The surface that the binder covered was built largely from helices and the loops between them. It was rich in lysine and arginine, with a few exposed aromatic and other hydrophobic side chains. It belonged to the target, an aminoacyl-tRNA synthetase class I anticodon-binding domain-containing protein from Actinomycetota.

The target sequence: MSRDELLERFSLERVGASPATFDYDKLDWMNGVYLRGLDPVEYADRLLAHLREQGYDWPEELVRDAAPLVQEKISRLGDFPAFAGFLFGDVEPDRGLLDPDVLESAADALEAVEPFETEQIEAALKSLCDRLGLKPRQAFQPIRVAVTGSKVSPGLYESLALLGRDESLVRLRRAAAARL

The starting design, a 93-residue minibinder: SEDEDLSDDEKEEKEARELISELRKERDMGIEYAAEEPLEVAILIIRSLIRKFKSIKRDVEKENEYAAELIEEEIEMLESILDKLEELEEALQ

Modelled complex:
């Protein structure tokens, strides 16, 4: 669209626009643009402040560690609880997306990981895929659902590292037992 | 159901097409909103889309190479648009 075409379109819209019309969808979408452009430290500060205003009493250090995983993915600070809340409370995974054999094997593999950090978790899960004869998609989807409650989440390895070994294992084994 | 009959490769491709469809909708929305803004803001919009798509690609490429390839094509197109906007910005200075 040329500059002249854009200016003409803008002028016509102003002449014919209803005073009561407001594009909340555009404003909401643009909020994500500005948030993604923030310095990471400032983003985390705003996220923590927003969560406290909304009544969440989640640990500051874990919120700050999670912030880089979500800054470029969620549009609003208010989306953080739905997207990353699994870090702070229990989840209810969709039973139809669980695979007990994969989940039990993943729990066993992750139990031996030391240190329980992203790089070592990645190595263990890749080795698990090879041992089970599964592609990453086949193994990681049930694991993600068991641990985060959703097929969509922050990076899996980073999520497991933040959640910690003990809670990750509890969730994997609980989900395996819940899948009938 | 038809999903029960799909091979793993077919499921992977189906999931990739669903994801790219959503990203293309957001791309189109972002381009449309950019056209309504001054050049400086339009550039910020396109950069923001590129950041988001790159972040999604990093997560997805670990599990779905079809999706990662499709997202890379979108990123390359957005980078081409950004280059043209930046050239226009320089020409107007």
């Amino acid at each position: 669209m040329s500059r002249d075409e854009l200016l003409e379109r803008f002028s016509l819209e102003r002449v014919g626009a209803s005073p009561a019309t407001f594009d909340y969808d555009k404003l909401d979408w643009m909020n994500g643009v500005y948030l993604r452009g923030l310095d990471p430290v400032e983003y985390a500060d705003r996220l923590l402040a927003h969560l406290r205003e909304q009544g969440y009493d989640w640990p500051e250090e874990l919120v700050r560690d999670a912030a880089p995983l979500v800054q470029e993915k969620i549009s609003r600070l208010g989306d953080f609880p739905a997207f990353a809340g699994f870090l702070f409370g229990d989840v209810e995974p969709d039973r139809g997306l669980l695979d007990p054999d994969v989940l039990e094997s993943a729990a066993d593999a992750l139990e031996a990981v030391e240190p329980f950090e992203t790089e070592q978790i990645e190595a263990a899960l890749k080795s698990l895929c090879d041992r089970l004869g599964l592609k990453p998609r086949q193994a990681f989807q049930p694991i993600r659902v068991a641990v985060t409650g959703s097929k969509v989440s922050p990076g899996l390895y980073e999520s497991l590292a933040l959640l910690g070994r003990d809670e990750s294992l509890v969730r994997l084994r609980r989900a395996a037992a819940a899948r009938l | 159901s038809e999903d029960e009959d799909l091979s793993d490769d077919e499921k992977e491709e189906k999931e990739a097409r669903e994801l790219i469809s959503e990203l293309r909708k957001e791309r189109d929305m972002g381009i449309e909103y950019a056209a309504e803004e001054p050049l400086e803001v339009a550039i910020l919009i396109i950069r923001s889309l590129i950041r988001k798509f790159k972040s999604i690609k990093r997560d997805v490429e670990k599990e779905n190479e079809y999706a990662a390839e499709l997202i890379e094509e979108e990123i390359e197109m957005l980078e081409s648009i950004l280059d043209k906007l930046e050239e226009l910005e320089e020409a107007l200075q």

Every structure, and every gain, loss or tie in binding, was a computational estimate rather than a measurement.

At the start, the binder's first helix ran past the target's Lys135, Arg137, Trp29 and Lys26. Its second helix crossed Val33, Arg36 and Lys73, and the following loop reached Phe140 and Arg144. Each variant was made from the best design so far, which I'll call the template.

## Variant 1: positions 26 and 59

With Glu26Ala and Asp59Asn included, the binder was predicted to fall far short of the template. No reliable model of the complex emerged. In the template, Glu26 had rested against the target's Trp29, and Asp59 had formed a salt bridge with the target's Lys73. Alanine offered less surface and asparagine no charge, so either loss could have mattered.

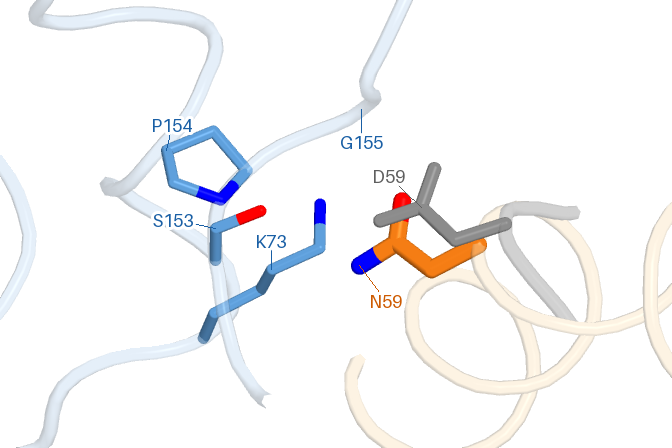
Asp59Asn, overlaid on the earlier pose near the target's Lys73 and Pro154, with the old side chain gray, the new one orange and target residues blue. Throughout, dashed lines are the polar contacts of just the one model drawn; the description keeps to bonds found in a majority of the models.

## Variant 2: positions 15, 51 and 62

Swapping in Glu15Asp, Arg51His and Lys62Arg left predicted binding about the same, and the template stayed. Asp15 still paired with the target's Arg137, and Arg62 kept the lysine's contacts with Tyr157 and Glu158. His51 lost a hydrogen bond to the backbone of the target's Arg36, apparently at little cost.

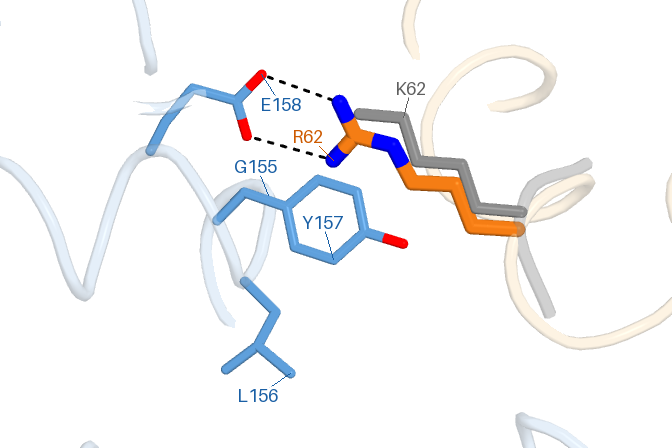
Lys62Arg beside the target's Tyr157 and Glu158.

## Variant 3: positions 36 and 52

Next came Glu36Asp and Lys52Glu, and the result was a looser predicted binder than the template. Glu52 turned a like-charge encounter with the target's Arg36 into a salt bridge, which looked attractive. But the shorter Asp36 gave up its salt bridge to the target's Lys26, and that loss may have outweighed any gain.

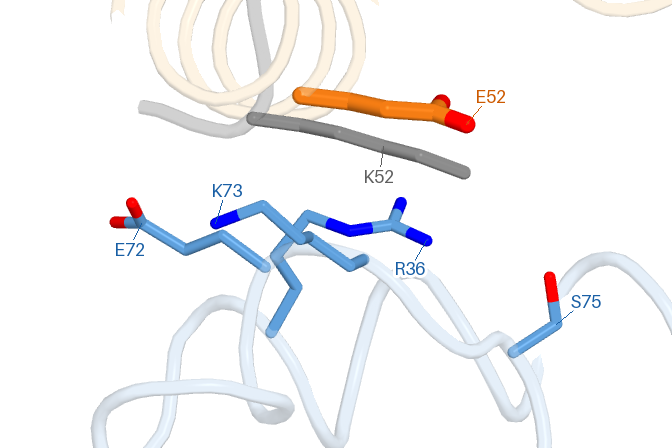
Lys52Glu with the target's Arg36, Glu72 and Lys73.

## Variant 4: positions 15 and 33

Relative to the template, Glu15Ile and Tyr33Ile greatly weakened the computed association, leaving no trustworthy pose. Glu15 had paired with the target's Arg137, while Tyr33 had lain against Lys26 and Trp29. Isoleucine could supply neither the charge nor the flat ring, a plausible explanation at either site.

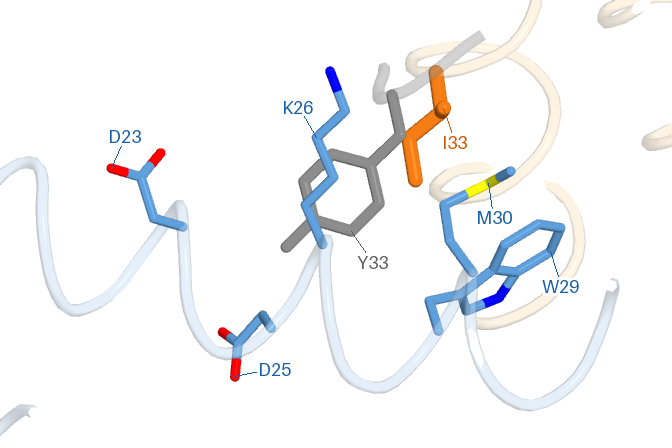
Tyr33Ile near the target's Lys26, Trp29 and Met30.

## Variant 5: positions 26 and 44

Glu26Asp and Leu44Ile left the binder's modelled hold on the target tighter. Where Glu26 had simply leaned on the target's Trp29, the shorter Asp26 hydrogen-bonded to it. Ile44, like the leucine, only grazed the target's Val33. Elsewhere, the binder's Glu15 gained a hydrogen bond to Gln141, and its Arg51 a salt bridge to the target's Glu72. These polar contacts may explain the gain, though neither edit was tested alone. Both were carried into the new template.

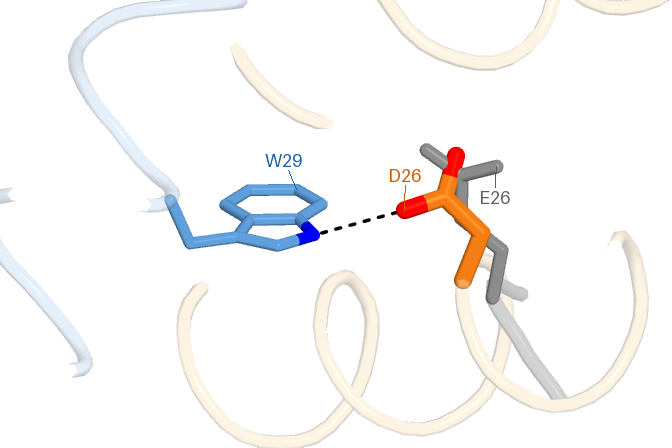
Glu26Asp beside the target's Trp29.

## Variant 6: positions 41, 62 and 63

Val41Phe, Lys62Ser and Glu63Asp together were expected to strengthen the complex. Val41, on the second helix, had made no lasting contact, whereas the larger phenylalanine reached the target's Met1 and Arg9. In the loop, Ser62 gave up the salt bridge to the target's Glu158, kept Tyr157, and added contact with Phe140 and a hydrogen bond to Arg144. Asp63 preserved the contacts with Phe140 and Arg144.

Nearby, the binder's Asp59 gained a backbone hydrogen bond to Arg144, although its Arg58 lost a salt bridge to the target's Glu72. Smaller loop residues perhaps allowed a closer fit, but the credit belonged to the three edits jointly. This variant became the template.

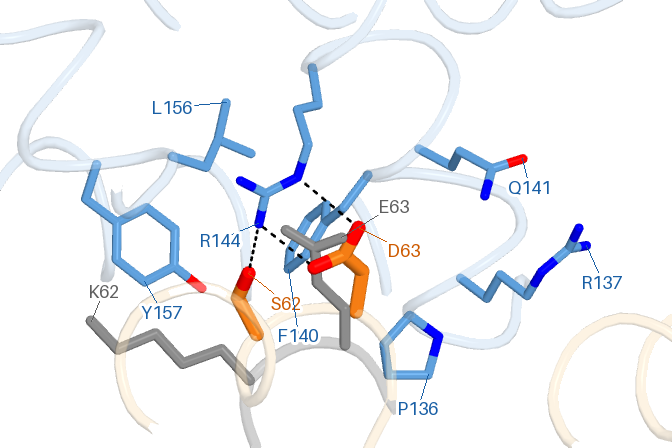
Lys62Ser and Glu63Asp among the target's Phe140, Arg144 and Tyr157.

## Variant 7: positions 8, 20 and 72

With Asp8Glu, Ile20Met and Glu72Gln included, the binder was predicted to track the template closely, and did not replace it. Glu8 kept the salt bridge to the target's Arg137 and the contact with Gln138. The binder's positions 20 and 72 had no persistent partner on the target before or after.

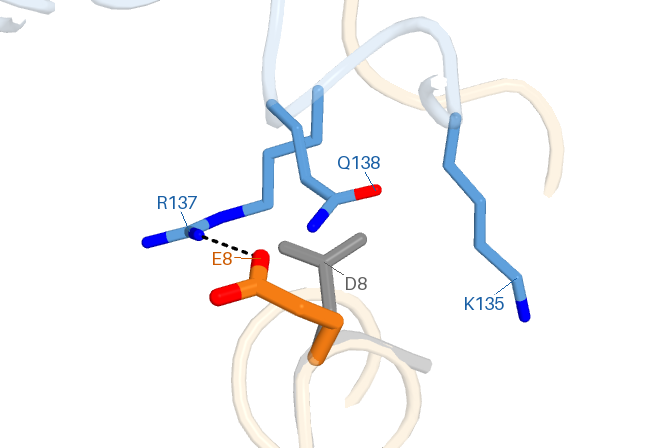
Asp8Glu near the target's Lys135, Arg137 and Gln138.

## Variant 8: positions 8 and 15

Swapping in Asp8Glu and Glu15Asp gave an equally good predicted binder, so the template stood. Both acids on the first helix still paired with the target's Arg137, and Asp15 also retained Lys151 and Gln141. Arginine and lysine are long and flexible, which probably let them accommodate either length of acid.

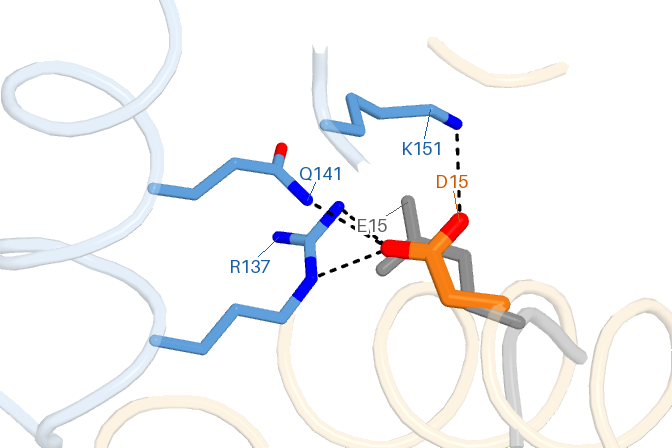
Glu15Asp with the target's Arg137, Gln141 and Lys151.

## Variant 9: positions 9, 33 and 45

Here the edits were Asp9Asn, Tyr33Leu and Ile45Trp, and the computed binding was looser than the template's. Asn9 traded a salt bridge with the target's Lys135 for a hydrogen bond. Leu33 still touched Lys26 and Trp29, and Trp45 added Val33 to its contacts with Trp29 and Met30. Meanwhile, the binder's Glu37 lost its salt bridge to Lys26. The extra bulk apparently did not repay the lost charge pairs.

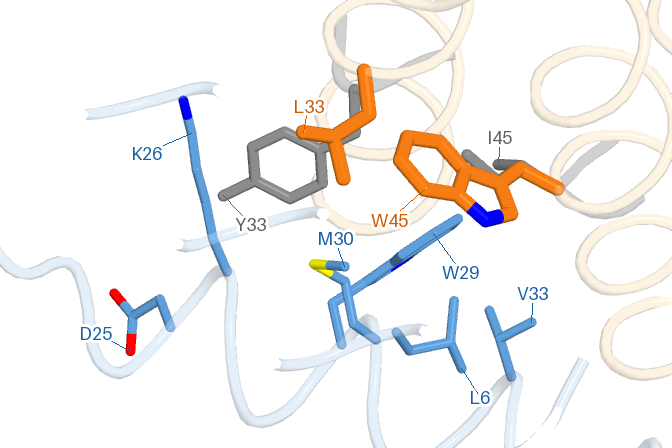
Tyr33Leu and Ile45Trp around the target's Lys26, Trp29, Met30 and Val33.

## Variant 10: positions 30 and 52

Relative to the template, Gly30Glu and Lys52Asp sharply weakened the predicted association. The complex could not be modelled with confidence. Gly30 had just brushed the target's Trp29, so a glutamate may have crowded that ring. Lys52 had lain along the target's Arg36 and Lys73, packing that a short aspartate would struggle to reproduce. Again an acid at 52 accompanied a decline, though again alongside another edit.

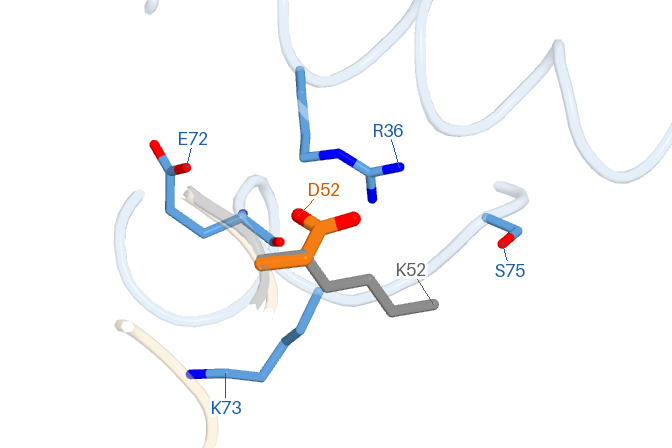
Lys52Asp, overlaid on the earlier pose near the target's Arg36 and Lys73.

## Variant 11: positions 8 and 62

Asp8Glu and Ser62Glu left the modelled hold about as it was, and the template remained. Glu8 kept its partners. Glu62 formed a salt bridge with the target's Arg144 and a hydrogen bond to the backbone of Leu156. However, the binder's Asp59 lost its backbone bond to Arg144 and came near the like-charged Glu158, so gains and losses may have cancelled.

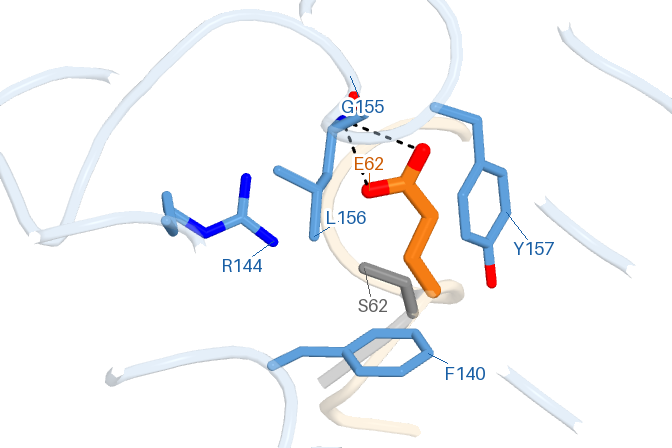
Ser62Glu with the target's Arg144, Leu156 and Tyr157.

## Variant 12: positions 59 and 63

Asp59Ile and Asp63Val were expected to weaken the complex severely. Asp59 had formed a salt bridge with the target's Lys73 and hydrogen bonds with Arg144 and Gly155, whereas isoleucine merely touched Lys73. Val63 rested on the target's Pro136 and Phe140 but could not pair with Arg144. Hydrophobic contact seemed a poor substitute for this polar network.

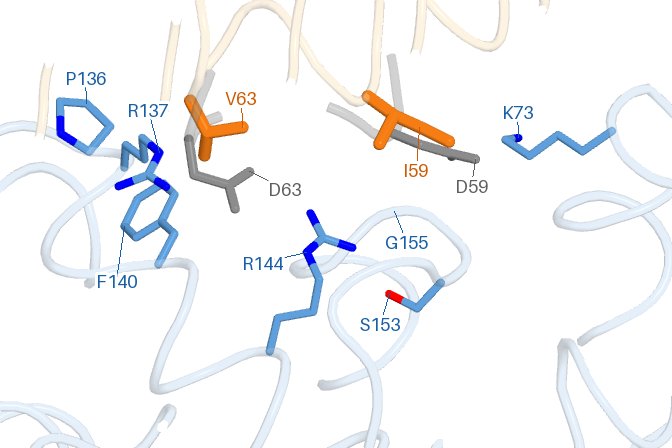
Asp59Ile and Asp63Val near the target's Lys73, Phe140, Arg144 and Gly155.

## Variant 13: positions 33 and 41

With Tyr33Phe and Phe41Glu included, the binder was predicted to underperform the template. Phe33 kept the tyrosine's partners and added the target's Met30, but Glu41 lost hold of Met1 and Arg9. The binder shifted, and its Glu36 and Glu37 both parted from the target's Lys26, with Glu32 pairing there instead. Either the missing ring or the missing hydroxyl could have been responsible.

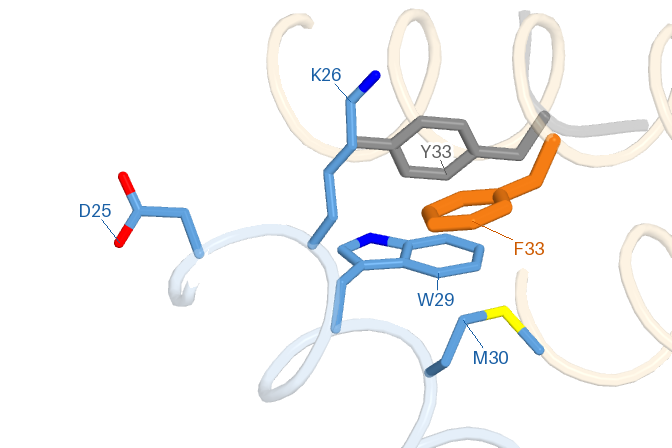
Tyr33Phe beside the target's Lys26, Trp29 and Met30.

## Variant 14: positions 33, 58 and 59

Swapping in Tyr33Phe, Arg58Gln and Asp59Glu left a far weaker predicted binder. Phe33 again reached the target's Met30, and the binder's Glu37 again lost Lys26. Position 58 had little contact before or after. Glu59 kept the salt bridge with the target's Lys73 but lost the hydrogen bonds to Arg144 and Gly155, suggesting that length mattered here as well as charge.

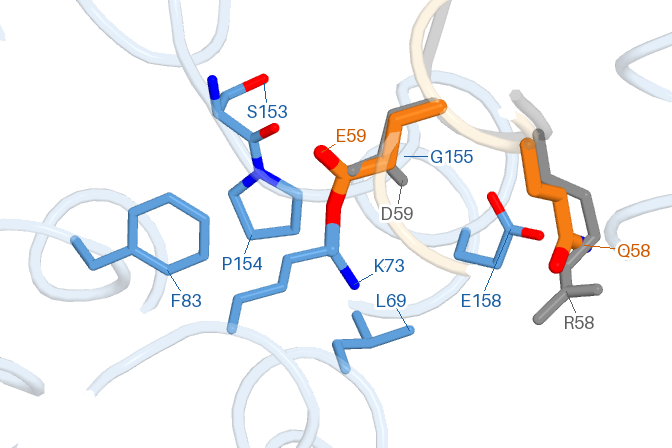
Asp59Glu and Arg58Gln near the target's Lys73, Gly155 and Glu158.

## Variant 15: positions 8, 41 and 49

This time the edits were Asp8Asn, Phe41Val and Leu49Phe, and the modelled binding was looser than the template's. Asn8 reduced the salt bridge with the target's Arg137 to a hydrogen bond. Val41 no longer reached Met1 or Arg9, and the binder moved on the surface. Phe49 sat more fully against the target's Trp29 than leucine had, but that apparently could not compensate.

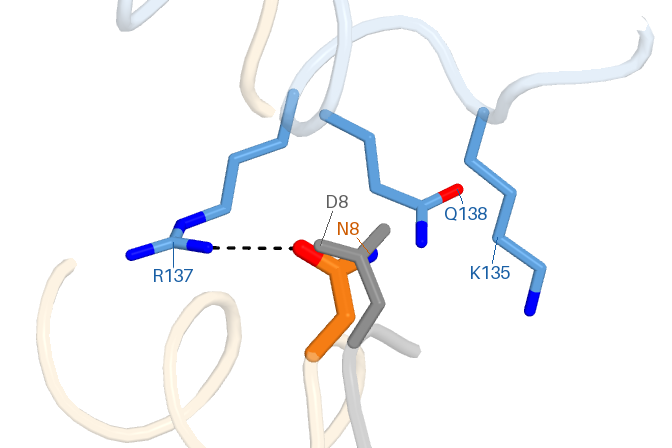
Asp8Asn beside the target's Arg137 and Gln138.

## Variant 16: positions 48 and 60

Relative to the template, Ser48Trp and Val60Tyr greatly weakened the computed association, and no dependable pose was found. Ser48 had nestled against the target's Val33 and hydrogen-bonded to Arg36, while Val60 had only skimmed Arg144. Large rings may simply not have fitted at one or both of these second-helix sites.

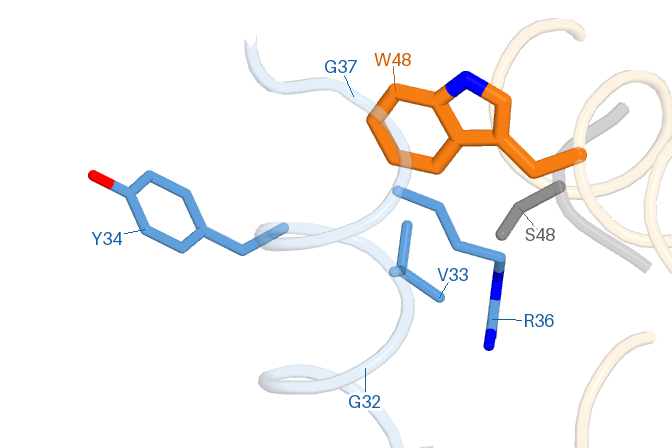
Ser48Trp near the target's Gly32, Val33 and Arg36.

## Variant 17: positions 15, 29 and 33

Glu15Lys, Met29Phe and Tyr33Arg left the predicted hold far looser. With no credible pose, only the old contacts offered clues. Lys15 would put positive charge beside the target's Arg137 and Lys151, and Arg33 would do so beside Lys26. Phe29 also replaced a flexible methionine that had lain against the target's Trp29.

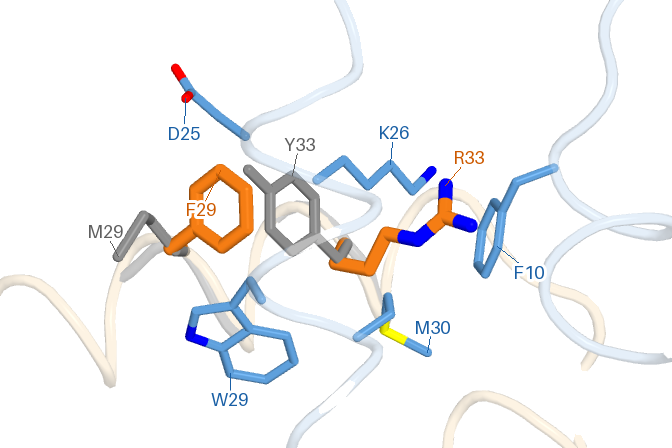
Tyr33Arg and Met29Phe, overlaid on the earlier pose near the target's Lys26 and Trp29.

## Variant 18: positions 33 and 41

Tyr33Glu and Phe41Asp were expected to weaken the complex greatly. Glu33 touched the target's Trp29 and Met30 but, despite its charge, lost contact with Lys26, as did the binder's Glu37. Asp41 found no stable partner. Even with basic residues nearby, these sites seemed better served by aromatic rings.

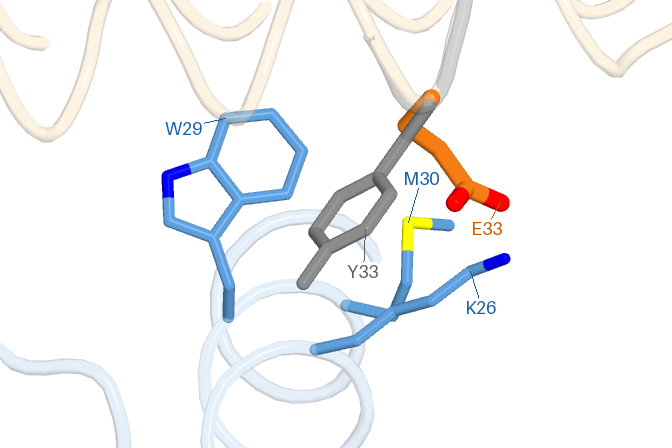
Tyr33Glu near the target's Lys26, Trp29 and Met30, with the old binder overlaid on the new pose.

## What the target wanted

The best design was variant 6, carrying Glu26Asp, Val41Phe, Leu44Ile, Lys62Ser and Glu63Asp. It was predicted to bind far better than the start, with a confidently modelled interface.

Its sequence: SEDEDLSDDEKEEKEARELISELRKDRDMGIEYAAEEPLEFAIIIIRSLIRKFKSIKRDVESDNEYAAELIEEEIEMLESILDKLEELEEALQ

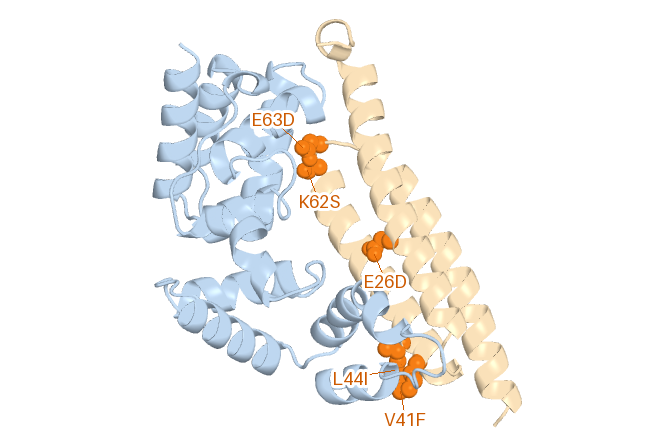
The final complex, with the target pale blue, the binder pale orange and the side chains that differ from the start as orange spheres.

Because edits came in groups, the lessons for single positions remained inferences. The predictions favored acids facing the target's basic residues: binder positions 8 and 15 at Arg137, 9 at Lys135, 36 and 37 at Lys26, 59 at Lys73, and 63 at Arg144. Either acid served at 8 and 15, while aspartate looked preferable at 59 and glutamate at 36. Position 62 accepted several polar side chains.

Around the target's Trp29, they favored the binder's Asp26 as a hydrogen-bond partner, with Met29, Tyr33 and Ile45 for packing. Along the second helix, they favored Phe41 against the target's Met1 and Arg9, a small polar residue at 48, and lysine retained at 52.

The changes to avoid, on these predictions, were neutralizing or reversing the interface acids, replacing Tyr33 or Phe41, and adding bulk near the binder's positions 30, 45, 48 and 60. A new salt bridge or a larger side chain was no guarantee of better predicted binding when existing contacts were lost along the way.